# Editing a nanobody against ribosomal protein bS6

The nanobody covers a surface of the Spirochaetota small ribosomal subunit protein bS6 where a helix runs through a short loop into a β-strand. This surface mixes aliphatic side chains with acidic and uncharged polar ones.

Target sequence: MRDYEFTVIFDANEEKTTAGLELVTQAFAEKGVIITKQDDMGVRTLAYLIKKQDKGHYVYFELQADPADIKGYEKQFLLAPQILKFLFVKKEIHAPKKKD

Starting nanobody sequence: QVQLQESGGGLVQPGGSLRLSCAASGFTVNDYIMSWVRQAPGEGREWVSSILPNTDVTYYADSVKGRFTIARDNVKNTLYLLMDSLKSDDTAVYYCARIPGIGESASWGQGTQVTVSS

A model of the two together, with the target as the first chain:
């Protein structure tokens, strides 16, 4: 289990935003991802068009997840029409070095 | 306001059983993904089980599969964790968690202590 930041941009249509979040959170529940923070950042203007959209609904997560599962999520989310863009970033562990 | 209150923890011998409860207020349990997560002293959080909204679809960590059962009672608006065949490795504080929807925050209870000791 490692700590991740996960940012996802959903289609800003309210129904598609809700369906996209359900898809993401159900995938996480199936694999036992622990959501430690979820921040709904709202609808924002995109820097460029994505799937013919100039706006997206941003949600930010902090997660505890198994690194082995991340590629599976990425493959699944790339295929989801409700998801415009997403990014997983592995968080650096900020702990003192342990001596042997 | 959203509140989660775990109860039912205690001291139990190996091989024993407990039922944990998570009483919820301010939301309908059946509308959310609900989870149990545990944390042993000096260790990180460990996911235990989840139940999907509006269905009987459940998921379990391999470490508890076949021994633990997650359930909800929609009349009492309460989530349960039925724990059988308890082992010393199950000793932890158990939290119930609500997975939030759009515009909502993650919600956790205060936890209930389970201690499995001879």

All structures and effects on binding are computed, and none has been tested by experiment. Residues are numbered sequentially along each chain, not by an antibody scheme.

In the starting design, the binder's CDR1 and CDR2 meet the target helix, while CDR3 spans helix and strand. From the binder's framework, Val37, Trp47 and Trp108 gather around target Ile34, and binder Arg45 hydrogen-bonds to target Gln64. Each trial applies an edit to the running best and is compared with it.

## Trial 1: I33N

The I33N variant's predicted affinity is far lower than that of the starting design. Binder Ile33, in CDR1, rests against Thr25, Gln26 and Ala29 of the target helix. With asparagine there, the binder cannot be placed reliably on the target. A polar amide is probably a poor substitute for a branched hydrocarbon on this patch. Ile33 stays.

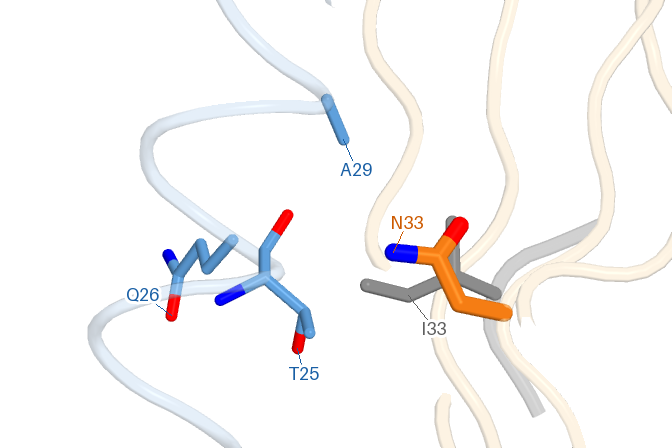
I33N is shown with the old side chain in gray, the new one in orange, and target Thr25, Gln26 and Ala29 in blue. Each close-up shows one of several predicted models, with close polar atoms joined by dashes; the discussion ignores those that don't recur across predictions.

## Trial 2: I102W

Modeling suggests that the binder loses much of its affinity upon I102W. Binder Ile102, in CDR3, lies against target Thr17 and Leu21, whereas the tryptophan variant has no dependable binding geometry. Both residues are hydrophobic, so the likely difficulty is the size and shape of the rigid indole ring. The edit is dropped.

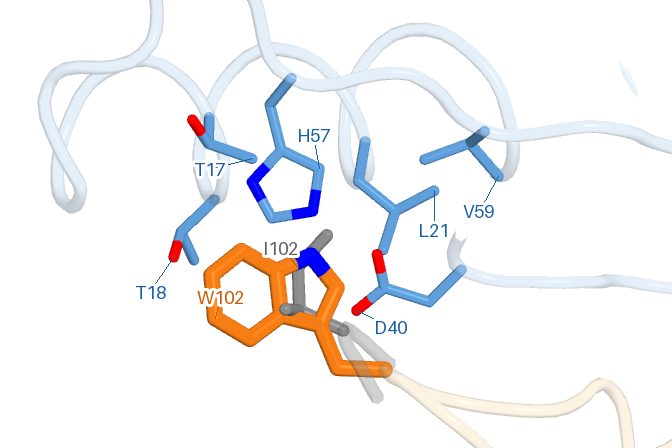
I102W is shown with target Thr17, Thr18, Leu21, Asp40, His57 and Val59.

## Trial 3: I102S

If I102S is made, binding is expected to be severely compromised. Serine has little nonpolar surface to replace that of binder Ile102 against target Thr17 and Leu21, and the variant's position on the target is uncertain. Together with the tryptophan result, this suggests that the site prefers a hydrophobic side chain of moderate size. The starting design remains the running best.

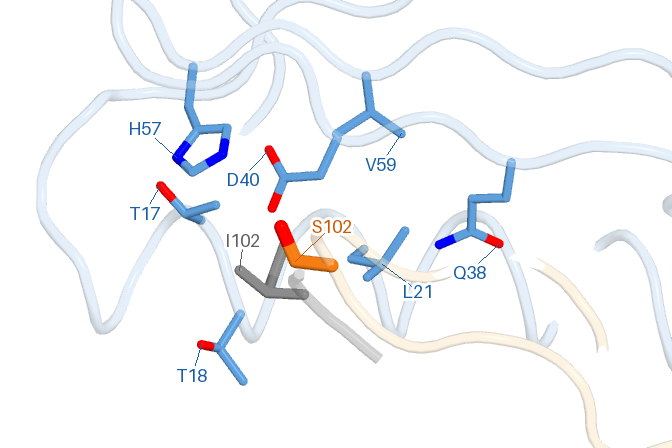
The I102S variant is laid onto the earlier design's pose, near target Thr17, Thr18, Leu21 and Gln38.

## Trial 4: Y59F

For Y59F, the predicted outcome is a loss of affinity. Binder Tyr59, in CDR2, leans on target Glu30, and phenylalanine keeps that contact without the hydroxyl group. Elsewhere, binder Arg45 loses its hydrogen bond to target Gln64. The more polar ring may suit an acidic neighbor, but the local contacts do not explain the result. Tyr59 is retained.

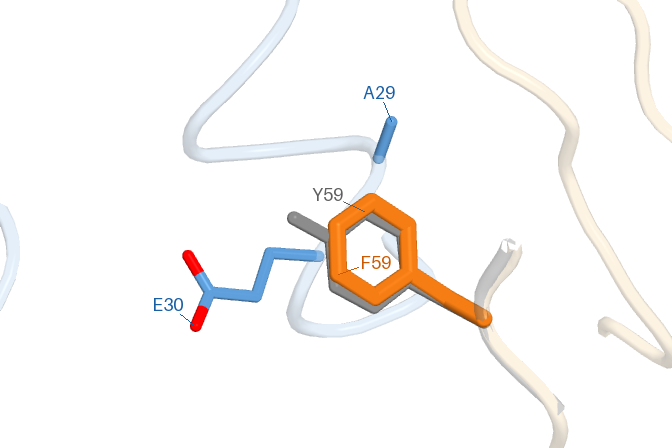
Y59F is shown with target Ala29 and Glu30.

## Trial 5: P53R

With P53R in place, the binder is predicted to bind more tightly. Binder Pro53, in CDR2, has no consistent contact with the target, while arginine reaches target Glu22 and forms a salt bridge. The gain plausibly comes from pairing a long, positively charged side chain with a carboxylate on the helix. The P53R variant becomes the running best.

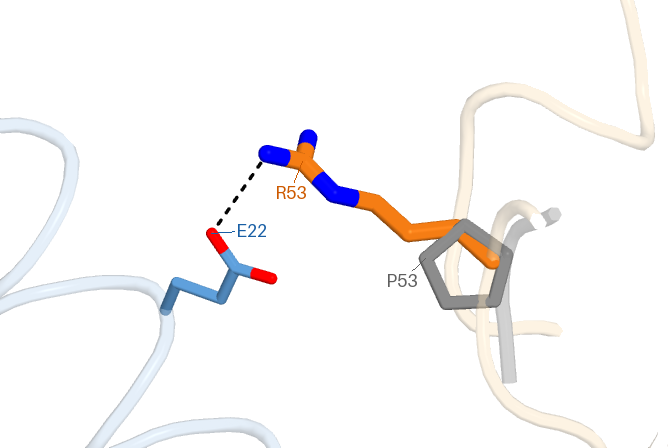
P53R is shown with target Glu22.

## Trial 6: I33T

Compared with the running best, the I33T variant appears to have far lower affinity in the model. Binder Ile33 sits against target Thr25 and Gln26, but threonine only grazes target Ala29, and the bond from binder Arg45 to target Gln64 disappears. Threonine keeps isoleucine's β-branch while being shorter and more polar. As with asparagine, the missing nonpolar bulk seems to matter, and the edit is not kept.

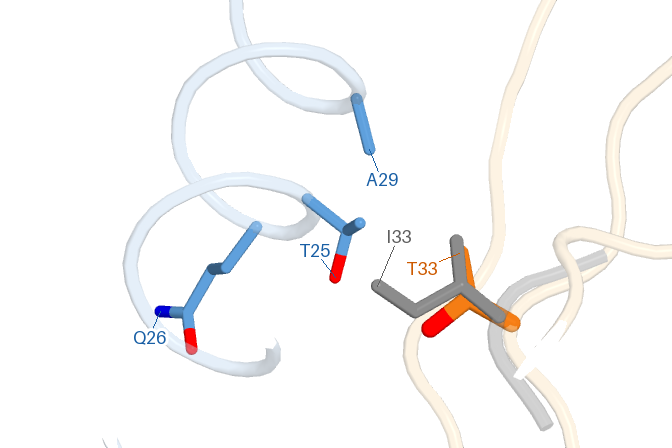
I33T is shown with target Thr25, Gln26 and Ala29.

## Trial 7: G103N

Modeling indicates that G103N costs the binder affinity. Binder Gly103, in CDR3, makes a backbone hydrogen bond to target Asp40, and asparagine preserves it. The hydrogen bond between binder Arg45 and target Gln64 is lost, although nothing in the contacts at the edited position accounts for the decline. Gly103 stays.

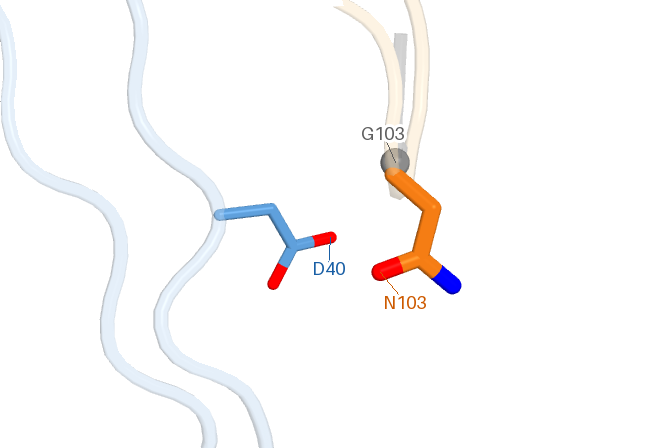
G103N is shown with target Asp40.

## Trial 8: I102W

If I102W is made in the design carrying Arg53, predicted binding is greatly impaired. The packing of binder Ile102 against target Thr17 and Leu21 again gives way to a complex that cannot be modeled with confidence. The added arginine in CDR2 does not appear to offset an oversized ring in CDR3. The running best is unchanged.

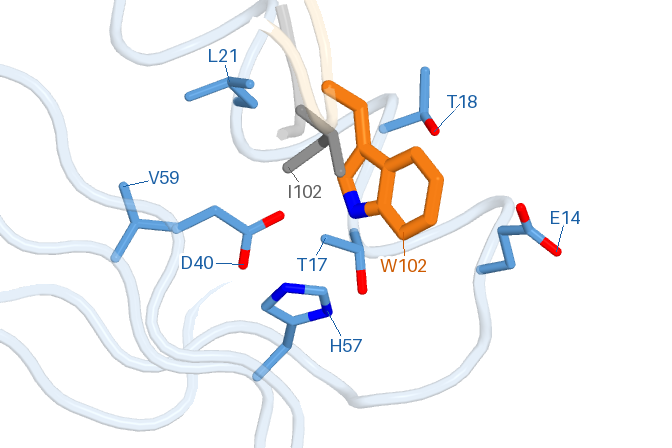
I102W is shown with target Glu14, Thr17, Thr18, Leu21, Asp40, His57 and Val59.

## Trial 9: L52N

The computed outcome of L52N is reduced affinity. Binder Leu52, in CDR2, lies against target Gln26, which asparagine hardly reaches. Although two amides could in principle hydrogen-bond, this glutamine seems better used as a packing surface for a nonpolar side chain. Leu52 is kept.

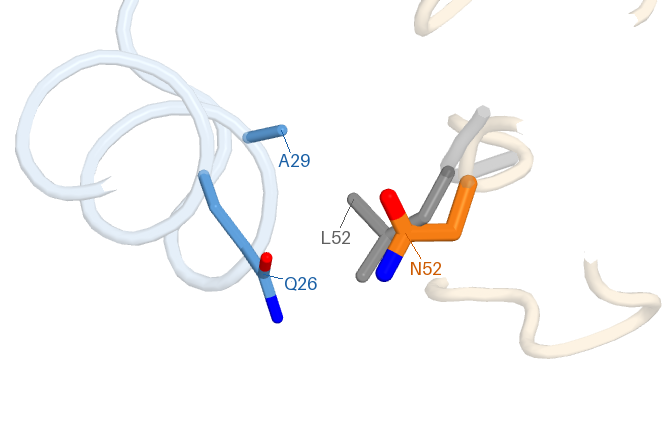
L52N is shown with target Gln26 and Ala29.

## Trial 10: G103R

With G103R in place, the binder is expected to bind about as before. Arginine maintains the backbone hydrogen bond from binder position 103 to target Asp40, but forms no salt bridge despite the opposite charges. That backbone bond persists with glycine, asparagine and arginine, and neither larger residue adds a contact. The running best keeps Gly103.

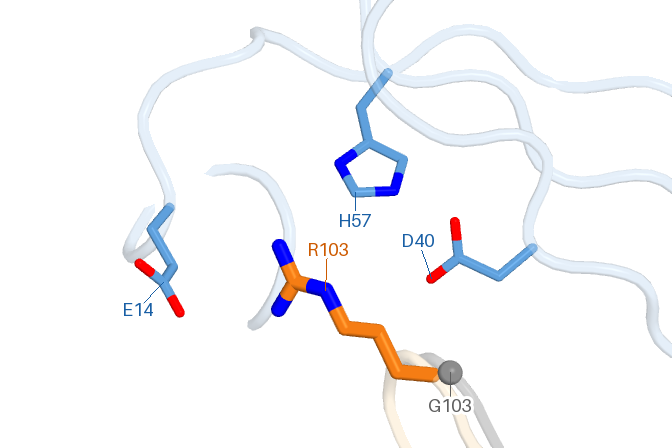
G103R is shown with target Glu14, Asp40 and His57.

## Trial 11: G101R

The G101R variant's modeled affinity is higher than that of the running best. Binder Gly101, in CDR3, makes a backbone hydrogen bond to target Gln38, and arginine exchanges it for a salt bridge with target Glu22. This is the glutamate that binder Arg53 also engages. The contrast with G103R suggests that added positive charge helps when it finds an acidic partner. G101R is carried forward with P53R.

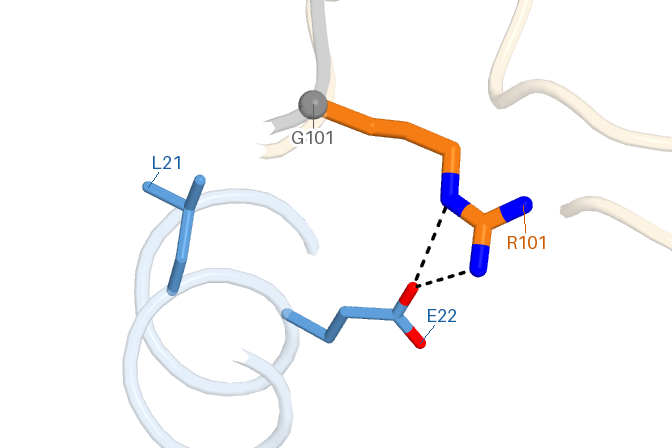
G101R is shown with target Leu21 and Glu22.

## Trial 12: S50I

Modeling suggests a large loss of affinity upon S50I. Binder Ser50, in CDR2, only brushes target Ala29, and the isoleucine variant has no reliable placement on the target. A light contact need not mean that there is a cavity to fill: a branched side chain here may crowd the helix or neighboring binder residues. Ser50 stays.

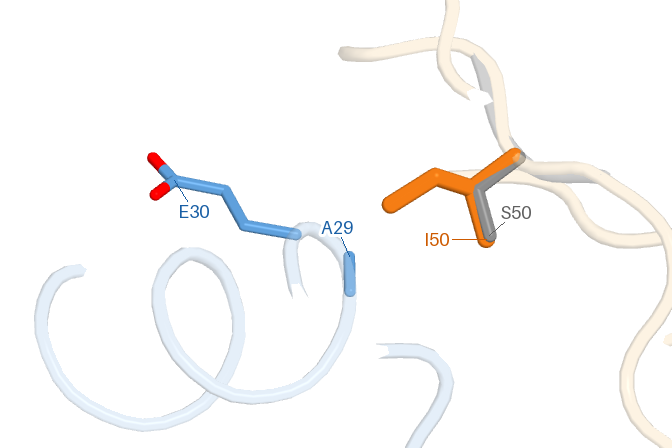
The S50I variant is laid onto the earlier design's pose, with target Ala29 and Glu30.

## Trial 13: P100G

If P100G is made, binding is expected to improve greatly. Binder Pro100, in CDR3, rests on target Gln38, whereas glycine makes a backbone hydrogen bond to that residue. Proline restricts the backbone and lacks an amide hydrogen, so glycine may let the loop settle against the target strand in a better hydrogen-bonding geometry.

The effects spread across the interface. Binder Arg45, Arg53 and Ile99 gain packing against target Ile34, Glu22 and Ile35, respectively. Meanwhile, binder Ile33 leaves target Ala29, binder Ile102 leaves target Leu21, and binder Arg101 gives up its salt bridge to target Glu22. The benefit may therefore reflect the whole rearrangement as much as the new bond. P100G joins the running best.

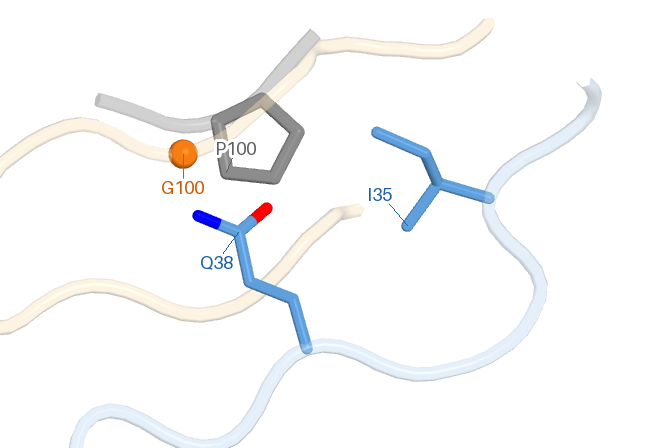
P100G is shown with target Ile35 and Gln38.

## Trial 14: R53P

For R53P, the prediction is essentially no change in affinity. Restoring the original proline removes both the salt bridge and the packing between binder Arg53 and target Glu22. Binder Ile33 and Tyr59 each gain contact with target Ala29, which may compensate. The arginine that helped earlier thus seems dispensable alongside the edited CDR3. The reversal brings no advantage, so Arg53 remains.

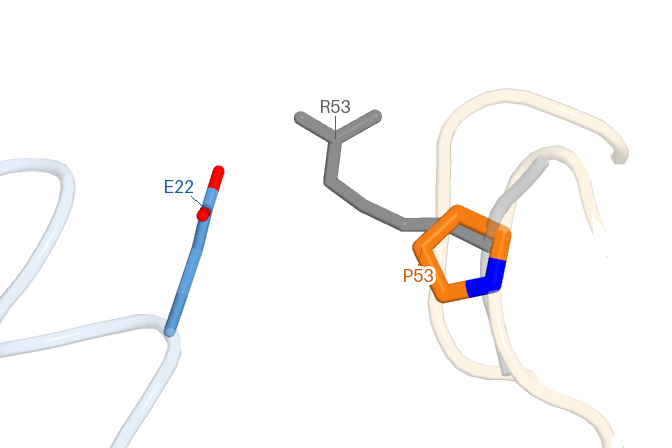
R53P is shown with target Glu22.

## Trial 15: I102L

Once I102L is introduced, the binder is predicted to hold the target about as well as before. Binder Ile102 now contacts target Thr17 and Thr18, while leucine contacts target Glu14 and Thr17. Binder Ile33 also regains target Ala29, and binder Arg101 recovers its salt bridge to target Glu22, without a net benefit. Tolerance of an isomer fits a preference for medium aliphatic side chains here. Ile102 is retained.

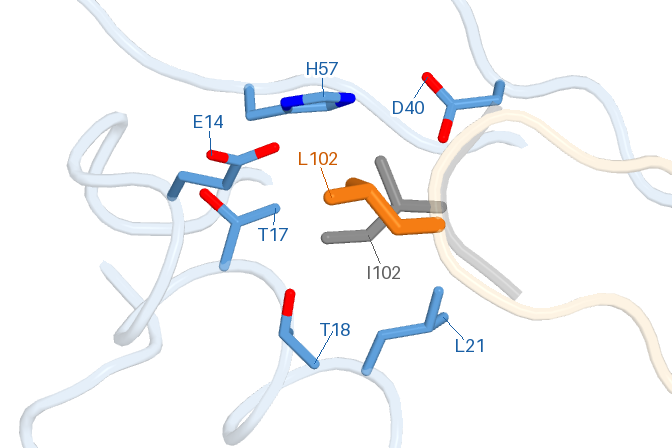
I102L is shown with target Glu14, Thr17, Thr18, Leu21, Asp40 and His57.

## Trial 16: I102N

The I102N variant's computed affinity falls far below that of the running best. Binder position 102 trades its packing against target Thr17 and Thr18 for a backbone hydrogen bond to target Asp39, and the binder shifts on the target. Packing is also lost between binder Ile33 and target Gln26, and between binder Arg53 and target Glu22. Because asparagine resembles leucine in shape, polarity is the likely cause. The edit is dropped.

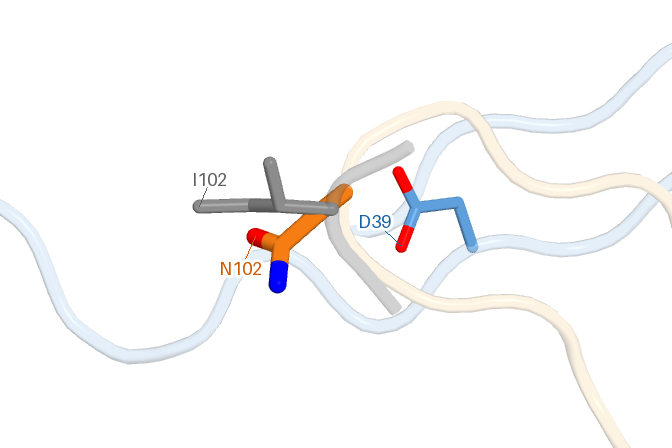
I102N is shown with target Asp39, with the old binder laid onto the new pose.

## Trial 17: S50M

Modeling indicates that affinity drops sharply upon S50M. Methionine turns the marginal contact of binder Ser50 with target Ala29 into real packing. However, binder Ile33 no longer lies against target Gln26, nor binder Arg53 against target Glu22. As with isoleucine, the extra bulk probably interferes with the fit along the helix. Ser50 is kept.

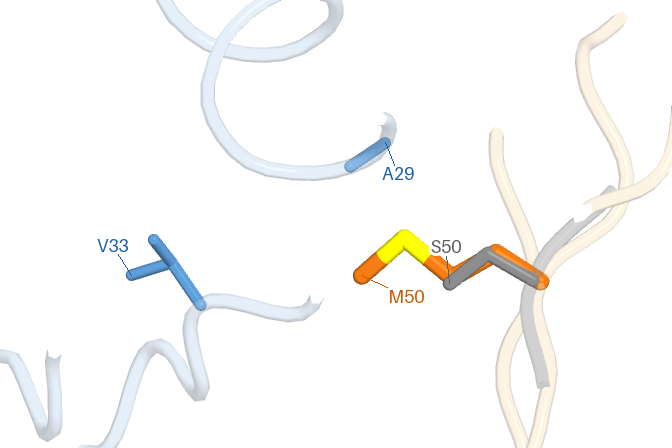
S50M is shown with target Ala29 and Val33.

## The resulting design

The overall best design comes from trial 13 and carries P53R, P100G and G101R. It is predicted to bind far better than the starting nanobody, and its interface is modeled with confidence.

Final sequence: QVQLQESGGGLVQPGGSLRLSCAASGFTVNDYIMSWVRQAPGEGREWVSSILRNTDVTYYADSVKGRFTIARDNVKNTLYLLMDSLKSDDTAVYYCARIGRIGESASWGQGTQVTVSS

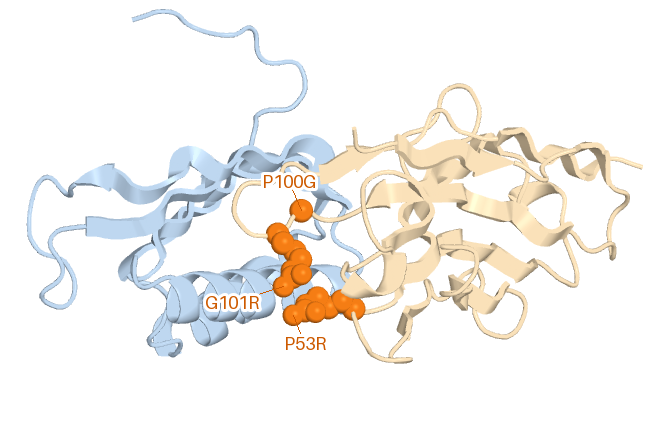
The whole final complex is shown with the target in pale blue, the binder in pale orange, and the side chains that differ from the start as orange spheres.

## What the target wants from a binder

Along the target helix, the predictions favor medium aliphatic side chains: binder Ile33 against target Thr25 and Gln26, binder Leu52 against target Gln26, and isoleucine or leucine at binder position 102 near target Thr17. They also prefer tyrosine to phenylalanine at binder position 59, beside target Glu30. Arginines within reach of target Glu22 help when introduced, but their role depends on context. In the final design, binder Arg53 is replaceable by proline and binder Arg101 has lost its salt bridge.

Along the strand, the predictions favor hydrogen bonds involving the main chain, with glycine strongly preferred to proline at binder position 100. Binder Gly100 and Gly103 make backbone bonds to target Gln38 and Asp40, while binder Ser105 and Trp108 bond to the backbone of target Gln38 and Ile35. Binder Ile99 bridges target Thr25 and Ile35, and binder Val37, Arg45, Trp47 and Trp108 surround target Ile34, although no edit tests these packing residues.

The predictions argue against small or polar replacements at binder positions 33 and 102, tryptophan at 102, asparagine at 52 or 103, and bulky residues at 50, where a small serine appears to let the rest of the binder lie against the helix.